# Mutating a minibinder against a bacterial rhodanese domain

The target was a bacterial rhodanese domain-containing protein, possibly a single domain of it, and the binder was an 86-residue minibinder.

Target sequence: MIGGMKAWHAAGFSTERIGQMSVHELNERKSSLQVLDVRSPGEWKKGHVPGARHVYVPELGKRIGELDRNKQTAVYCGSGYRASIATSILKPQGFKELWNIPGSWEAWKKAKLPVEGADSE

Starting binder: DNHSSSMIIKKLYARVGKHKFLLVFEKIGEKIKVFIYEYDGKEYKPIEVVEYVNGLFSLDLKHLSDEDLEMLFFVIYEEIQEVKQQ

Co-folded model of the target and the binder:
């Protein structure tokens, strides 16, 4: 196969229809991305990434029409598992560019990045 | 198939938090139906049917906490992936 060398890079890229974006890169790019929070409503209310859209993962199937498939989409959850399921659901639905956020919300909080929607203390 | 049926039927008992479920998976062509039964202390009663169509399904069971709801969703999702491979 002539694409053998491309296939080695594309094997990395066949998983990279789901790219990896650090919380710091997300913070810099969030206003130009579709940022998807798939955590529970309670987690959302305690604070989320500024400008994020909330779609709880069990509701994703019926709410997928609310998302723009042509936008670059960063998906996060608490620690990563729920986001990995969400991206697996979204990928065959024609989303052009999906990004995982390593460490998800836990990494965002650890880095002390901006928070929207948090209850006051 | 031997009896003019092409359906694949699989049963899974699952405990999620304090809830006991029986999940019955029925595949008809490209669709998967999931019949959800919950134990009420005496018997398993039907509470919901969800469909996996075109790679999508949703789960909304108002009596479950968010944590239990998402766990049941993942149990069903994982099993759907196995049934698809049959």
């Amino acid at each position: 196969m002539i694409g053998g060398m491309k296939a080695w890079h594309a094997a990395g890229f066949s998983t990279e229809r789901i790219g990896q974006m650090s919380v710091h890169e997300l913070n810099e790019r969030k206003s130009s991305l579709q940022v998807l929070d798939v955590r529970s409503p309670g987690e959302w209310k305690k604070g989320h990434v500024p400008g994020a859209r909330h779609v709880y993962v069990p509701e994703l199937g019926k709410r997928i029409g609310e998302l723009d498939r042509n936008k670059q989409t960063a998906v996060y959850c608490g620690s990563g598992y729920r986001a990995s399921i969400a991206t697996s659901i979204l990928k065959p639905q024609g989303f052009k560019e999906l990004w995982n956020i390593p460490g998800s919300w836990e990494a965002w909080k650890k880095a002390k990045l901006p928070v929207e929607g948090a209850d006051s203390e | 198939d031997n009896h003019s049926s092409s359906m694949i039927i699989k049963k899974l008992y699952a405990r999620v938090g304090k809830h006991k479920f029986l999940l019955v998976f029925e595949k008809i062509g490209e669709k998967i139906k999931v019949f959800i039964y919950e134990y009420d202390g005496k018997e398993y009663k039907p509470i919901e049917v969800v469909e996996y169509v075109n790679g999508l399904f949703s789960l909304d069971l108002k009596h479950l906490s968010d944590e239990d709801l998402e766990m049941l969703f993942f149990v069903i999702y994982e099993e759907i992936q196995e049934v698809k491979q049959q």

The site was mostly helical. It offered nonpolar side chains (V57, P58, I64, I85, I89), tyrosines (Y56, Y81) and charged or polar groups (including E43, K62, R82 and Q93). The binder faced it with a loop and the helix that followed. All structures were predictions, and the binding outcomes were computed from them, not measured.

## Candidate 1: E79M

E79M left computed binding essentially unchanged. Neither glutamate nor methionine made a lasting target contact from this helix position, which probably explained why removing the charge mattered so little. The starting design remained the current lead.

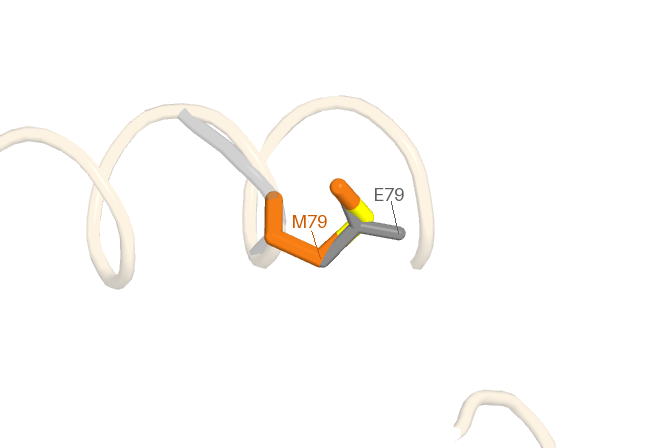
E79M with the old binder overlaid on the new pose, old side chain gray and new orange; target residues, otherwise blue, are too distant to appear. Here and below, any dashes link polar atoms that lie close in one sampled model; a bond that most other predictions lack is treated as absent in the text.

## Candidate 2: E70A+Y77V

With E70A+Y77V, computed binding fell sharply. On the binder helix, E70 had hydrogen-bonded to target Y56 and formed a salt bridge with target R82, while Y77 had rested against target I85 and I89. Alanine only grazed the target, and valine made no consistent contact. Either loss could have been responsible.

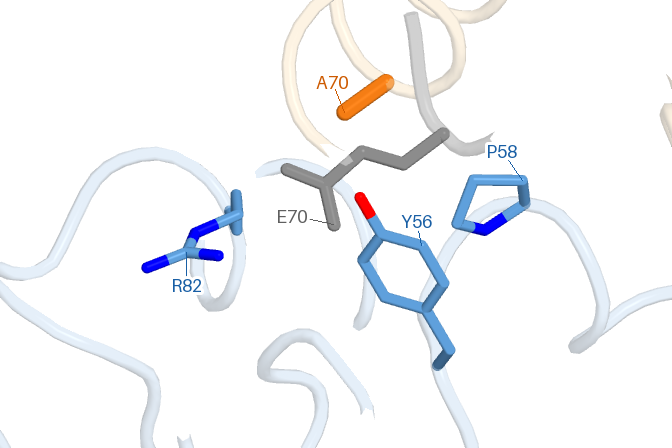
E70A with target Y56, P58 and R82.

## Candidate 3: M71Q

M71Q was predicted to bind better and became the current lead. This helix position had no stable contact with the target before or after, so the contacts did not explain the gain from the more polar glutamine.

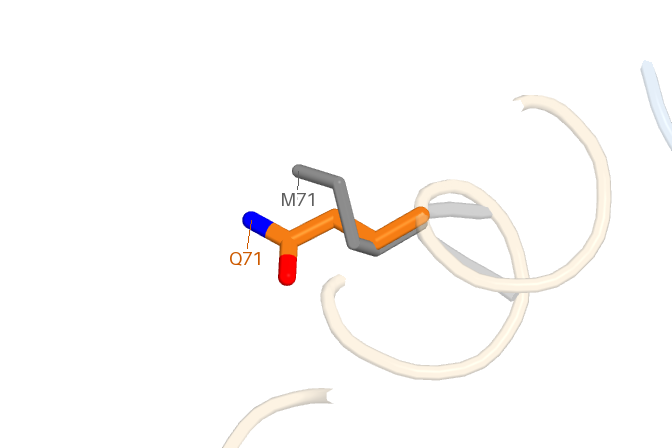
M71Q, with no target residue near enough to show.

## Candidate 4: L56V+F74M

Computed binding went down for L56V+F74M. In the binder loop, the shorter valine kept target G61 and Q93 but no longer reached I64. On the helix, methionine retained the phenylalanine's contacts with target Y81, R82 and I85 but lost V57. Thinner nonpolar packing was a plausible cause, though neither mutation could be singled out.

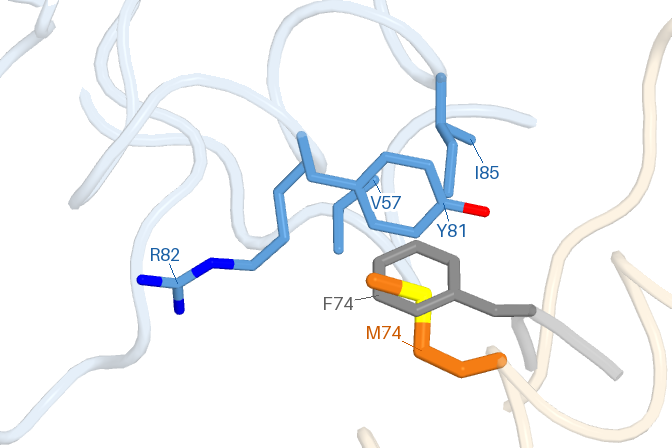
F74M with target V57, Y81, R82 and I85.

## Candidate 5: F74I

F74I raised computed binding and joined M71Q in the current lead. Isoleucine touched only target I85, giving up V57, Y81 and R82. Among the shifts nearby, binder E70 now lay against target R82, and binder D66 traded target S40 for P41. A smaller side chain may have let the helix settle more favorably despite the lost contacts.

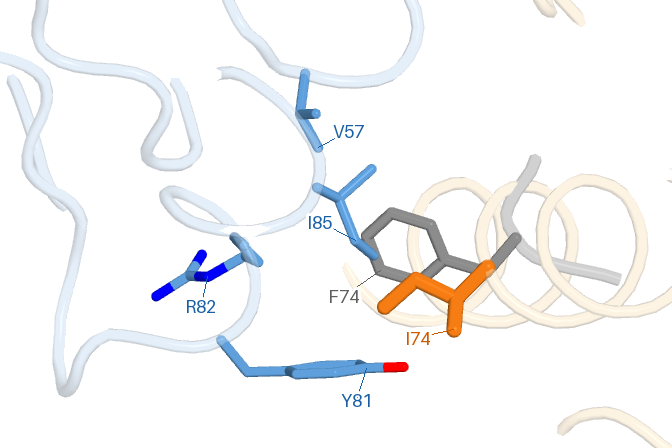
F74I with target V57, Y81, R82 and I85.

## Candidate 6: V34I+F57W

Computed binding went up with V34I+F57W, and both mutations were carried forward. Binder position 34, on the third strand, stayed out of the interface. In the loop, F57 had only brushed target P58 and G61, whereas the larger tryptophan sat against target I89. Binder Y77 lost I89, and binder F73 replaced I74 against target I85. The tryptophan's packing was a possible explanation, but it was not tested alone.

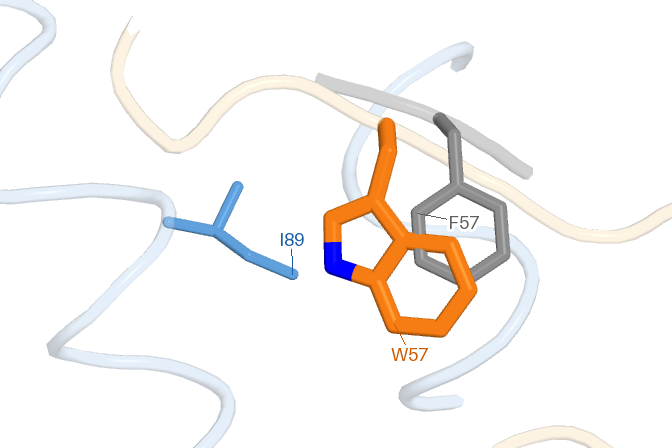
F57W with target I89.

## Candidate 7: N54S+Y77M

N54S+Y77M was predicted to bind far worse. Serine preserved the loop's backbone hydrogen bond to target Q93, and methionine, like the tyrosine before it, met target I85. Binder W57, however, lost target I89. These modest differences did not clearly account for so large a drop, or show which mutation caused it.

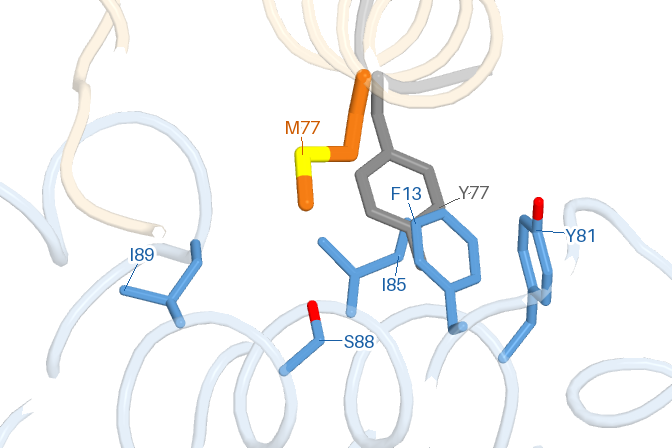
Y77M with target F13, Y81, I85, S88 and I89.

## Candidate 8: D66N

Computed binding held about level with D66N, which was not adopted. Asparagine reproduced this helix residue's contacts with target P41 and Y56, including the backbone hydrogen bond to Y56. The side chains are similar in shape, and the negative charge appeared dispensable.

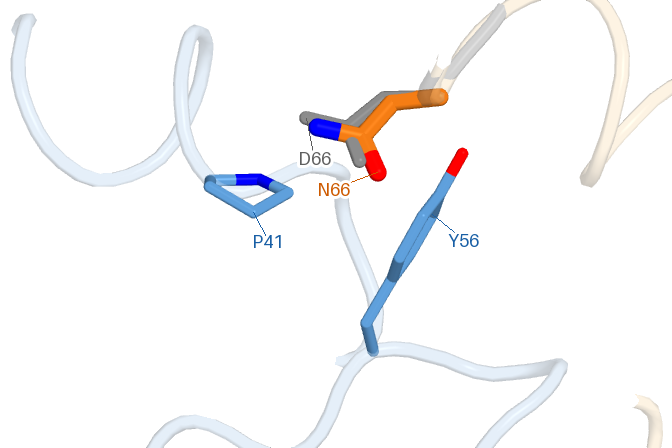
D66N with target P41 and Y56.

## Candidate 9: L56Y

L56Y lowered computed binding. The tyrosine lay against target G61, I64 and Q93 just as leucine had, so the contacts offered no clear reason. A rigid ring with a polar tip may have fitted this patch less comfortably.

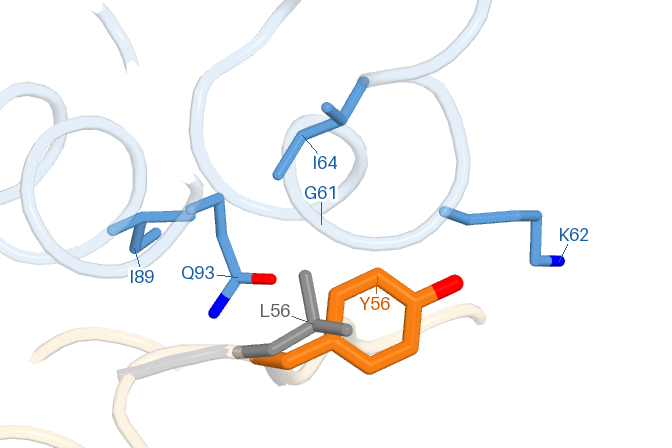
Binder L56Y with target G61, K62, I64, I89 and Q93.

## Candidate 10: E67M

The E67M candidate was predicted to bind worse. Both glutamate and methionine merely skimmed target Y56 from the binder helix. An apparently unfavorable approach between binder K62 and target K62 also disappeared, leaving the decline unexplained by contacts.

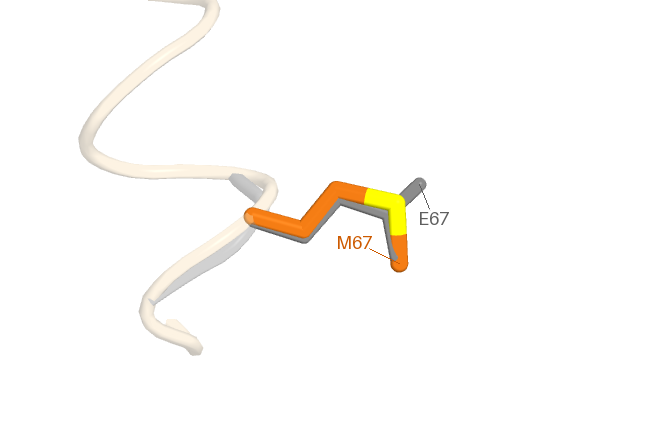
E67M, with no target residue within drawing range.

## Candidate 11: K62R+Y77R

Computed binding dropped steeply with K62R+Y77R. In the loop, binder R62 made no persistent contact, ending the like-charge approach to target K62. Binder R77 kept target I85 and added a hydrogen bond to S88. Meanwhile binder W57 lost target I89, and binder I74 replaced F73 against I85. A charge beside these isoleucines may have been costly, although the two mutations were not separated.

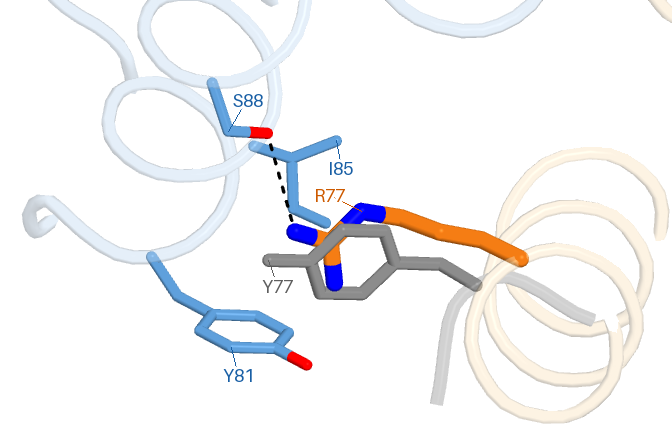
Y77R with target Y81, I85 and S88.

## Candidate 12: L59R

L59R sent computed binding far down. The backbone of binder L59 had hydrogen-bonded to the backbone of target P58, whereas arginine held no contact. Binder L56 also lost target I64 and Q93, and binder W57 lost target I89. This suggested that the leucine side chain helped shape the loop, even though its direct bond used the main chain.

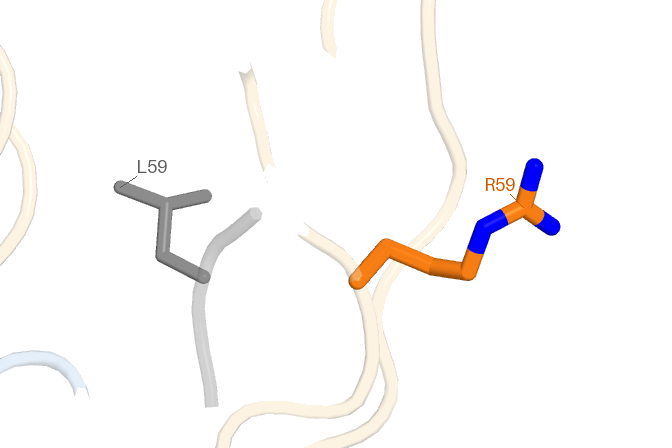
L59R with the old binder overlaid on the new pose and no target residue close enough to draw.

## Candidate 13: E70Q

E70Q was predicted to bind much worse. Glutamine still touched target Y56 and R82 and made hydrogen bonds with both, but a neutral amide could not keep the salt bridge to R82. Binder W57 also lost target I89. The charge pair was probably worth more than relief from the nearby negative charge of target E43, a reading consistent with candidate 2.

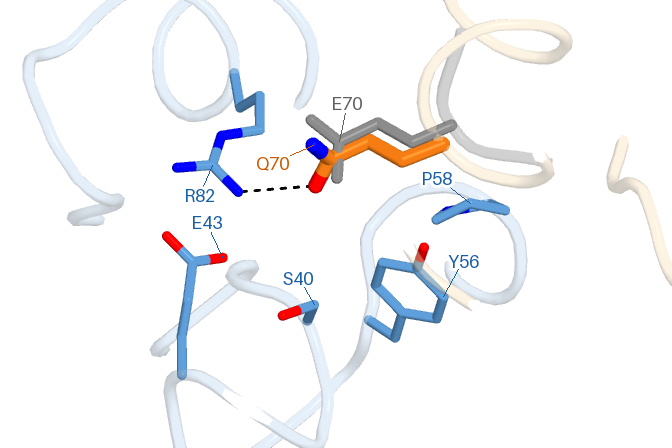
E70Q with target S40, E43, Y56, P58 and R82.

## Candidate 14: G55V

G55V cut computed binding severely, and the complex could not be modelled reliably. The loop glycine had lightly touched target S88, I89 and P92. Glycine permits tight approaches and backbone angles that valine disfavors, so crowding or loop strain was possible, but no dependable structure could confirm either.

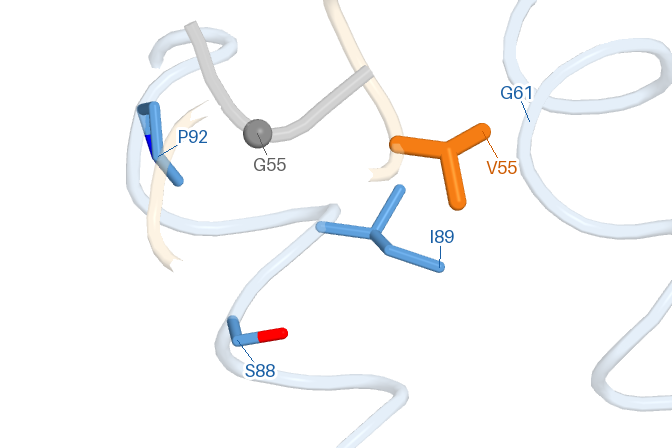
G55V overlaid on the earlier design's pose, with target G61, S88, I89 and P92.

## Candidate 15: L59F

For L59F, computed binding was far lower. Phenylalanine only grazed target P58, and the backbone hydrogen bond disappeared. Along the binder loop, L56 lost target G61, W57 lost target I89, and D60 lost a salt bridge to target K62. Since both arginine and phenylalanine loosened these loop contacts, leucine's shape seemed to matter beyond its being nonpolar.

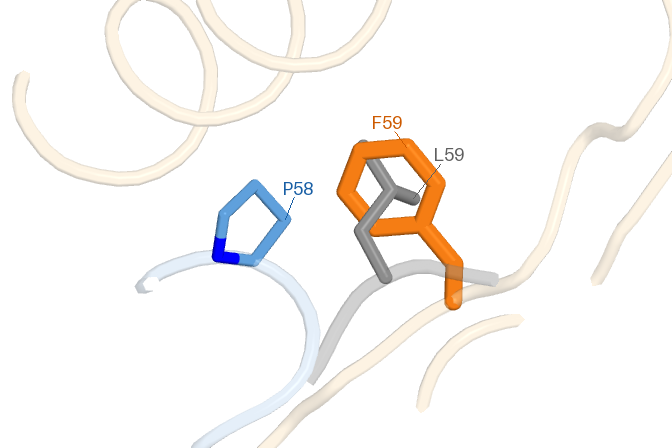
L59F with target P58.

## Candidate 16: L56Q+L69I

L56Q+L69I was predicted to bind worse than the current lead. Glutamine kept the loop's contacts with target G61, I64 and Q93 and added a hydrogen bond to the G61 backbone. On the helix, L69 had leaned on target P58, while isoleucine only brushed target Y56. A polar group beside I64, the lost proline contact, or both may have outweighed the new bond.

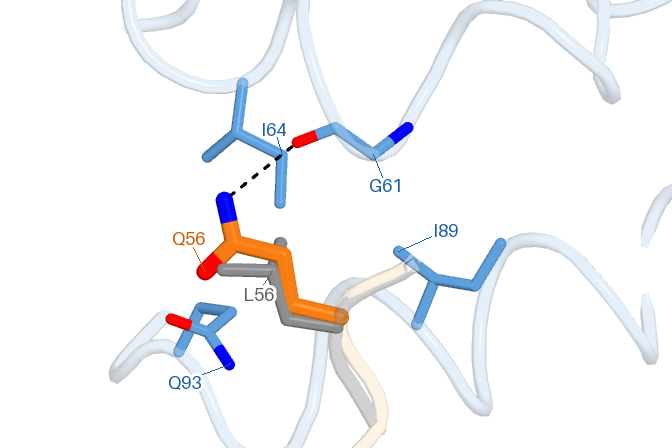
L56Q with target G61, I64, I89 and Q93.

## The final design and what the target favors

The best design overall was candidate 6, carrying V34I+F57W+M71Q+F74I. It was predicted to bind far better than the start, with a confidently modelled interface.

Final binder: DNHSSSMIIKKLYARVGKHKFLLVFEKIGEKIKIFIYEYDGKEYKPIEVVEYVNGLWSLDLKHLSDEDLEQLFIVIYEEIQEVKQQ

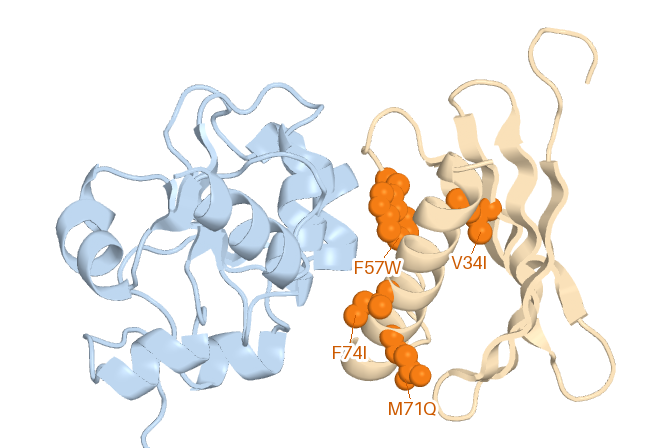
The final complex, with the target pale blue, the binder pale orange and side chains that differ from the start as orange spheres.

In the binder loop, the predictions favored glycine at 55, leucine at 56 against target G61, I64 and Q93, and leucine at 59 with its backbone bonded to target P58. Tryptophan at 57 covered target I89, although its gain came together with V34I.

On the binder helix, they favored a negatively charged glutamate at 70 against target Y56 and R82, and isoleucine over phenylalanine at 74. Binder L69, F73 and Y77 together covered target V57, P58 and I85, though F73 was never mutated and the others changed only in pairs. Position 66 accepted aspartate or asparagine, and glutamine was preferred to methionine at 71 without touching the target.

The predictions argued most clearly against neutralizing binder E70, adding bulk at G55 or replacing L59, and less strongly against L56Y and E67M. Every pair that removed binder Y77 also fared far worse. Across these candidates, an extra hydrogen bond did not make up for disturbed nonpolar packing.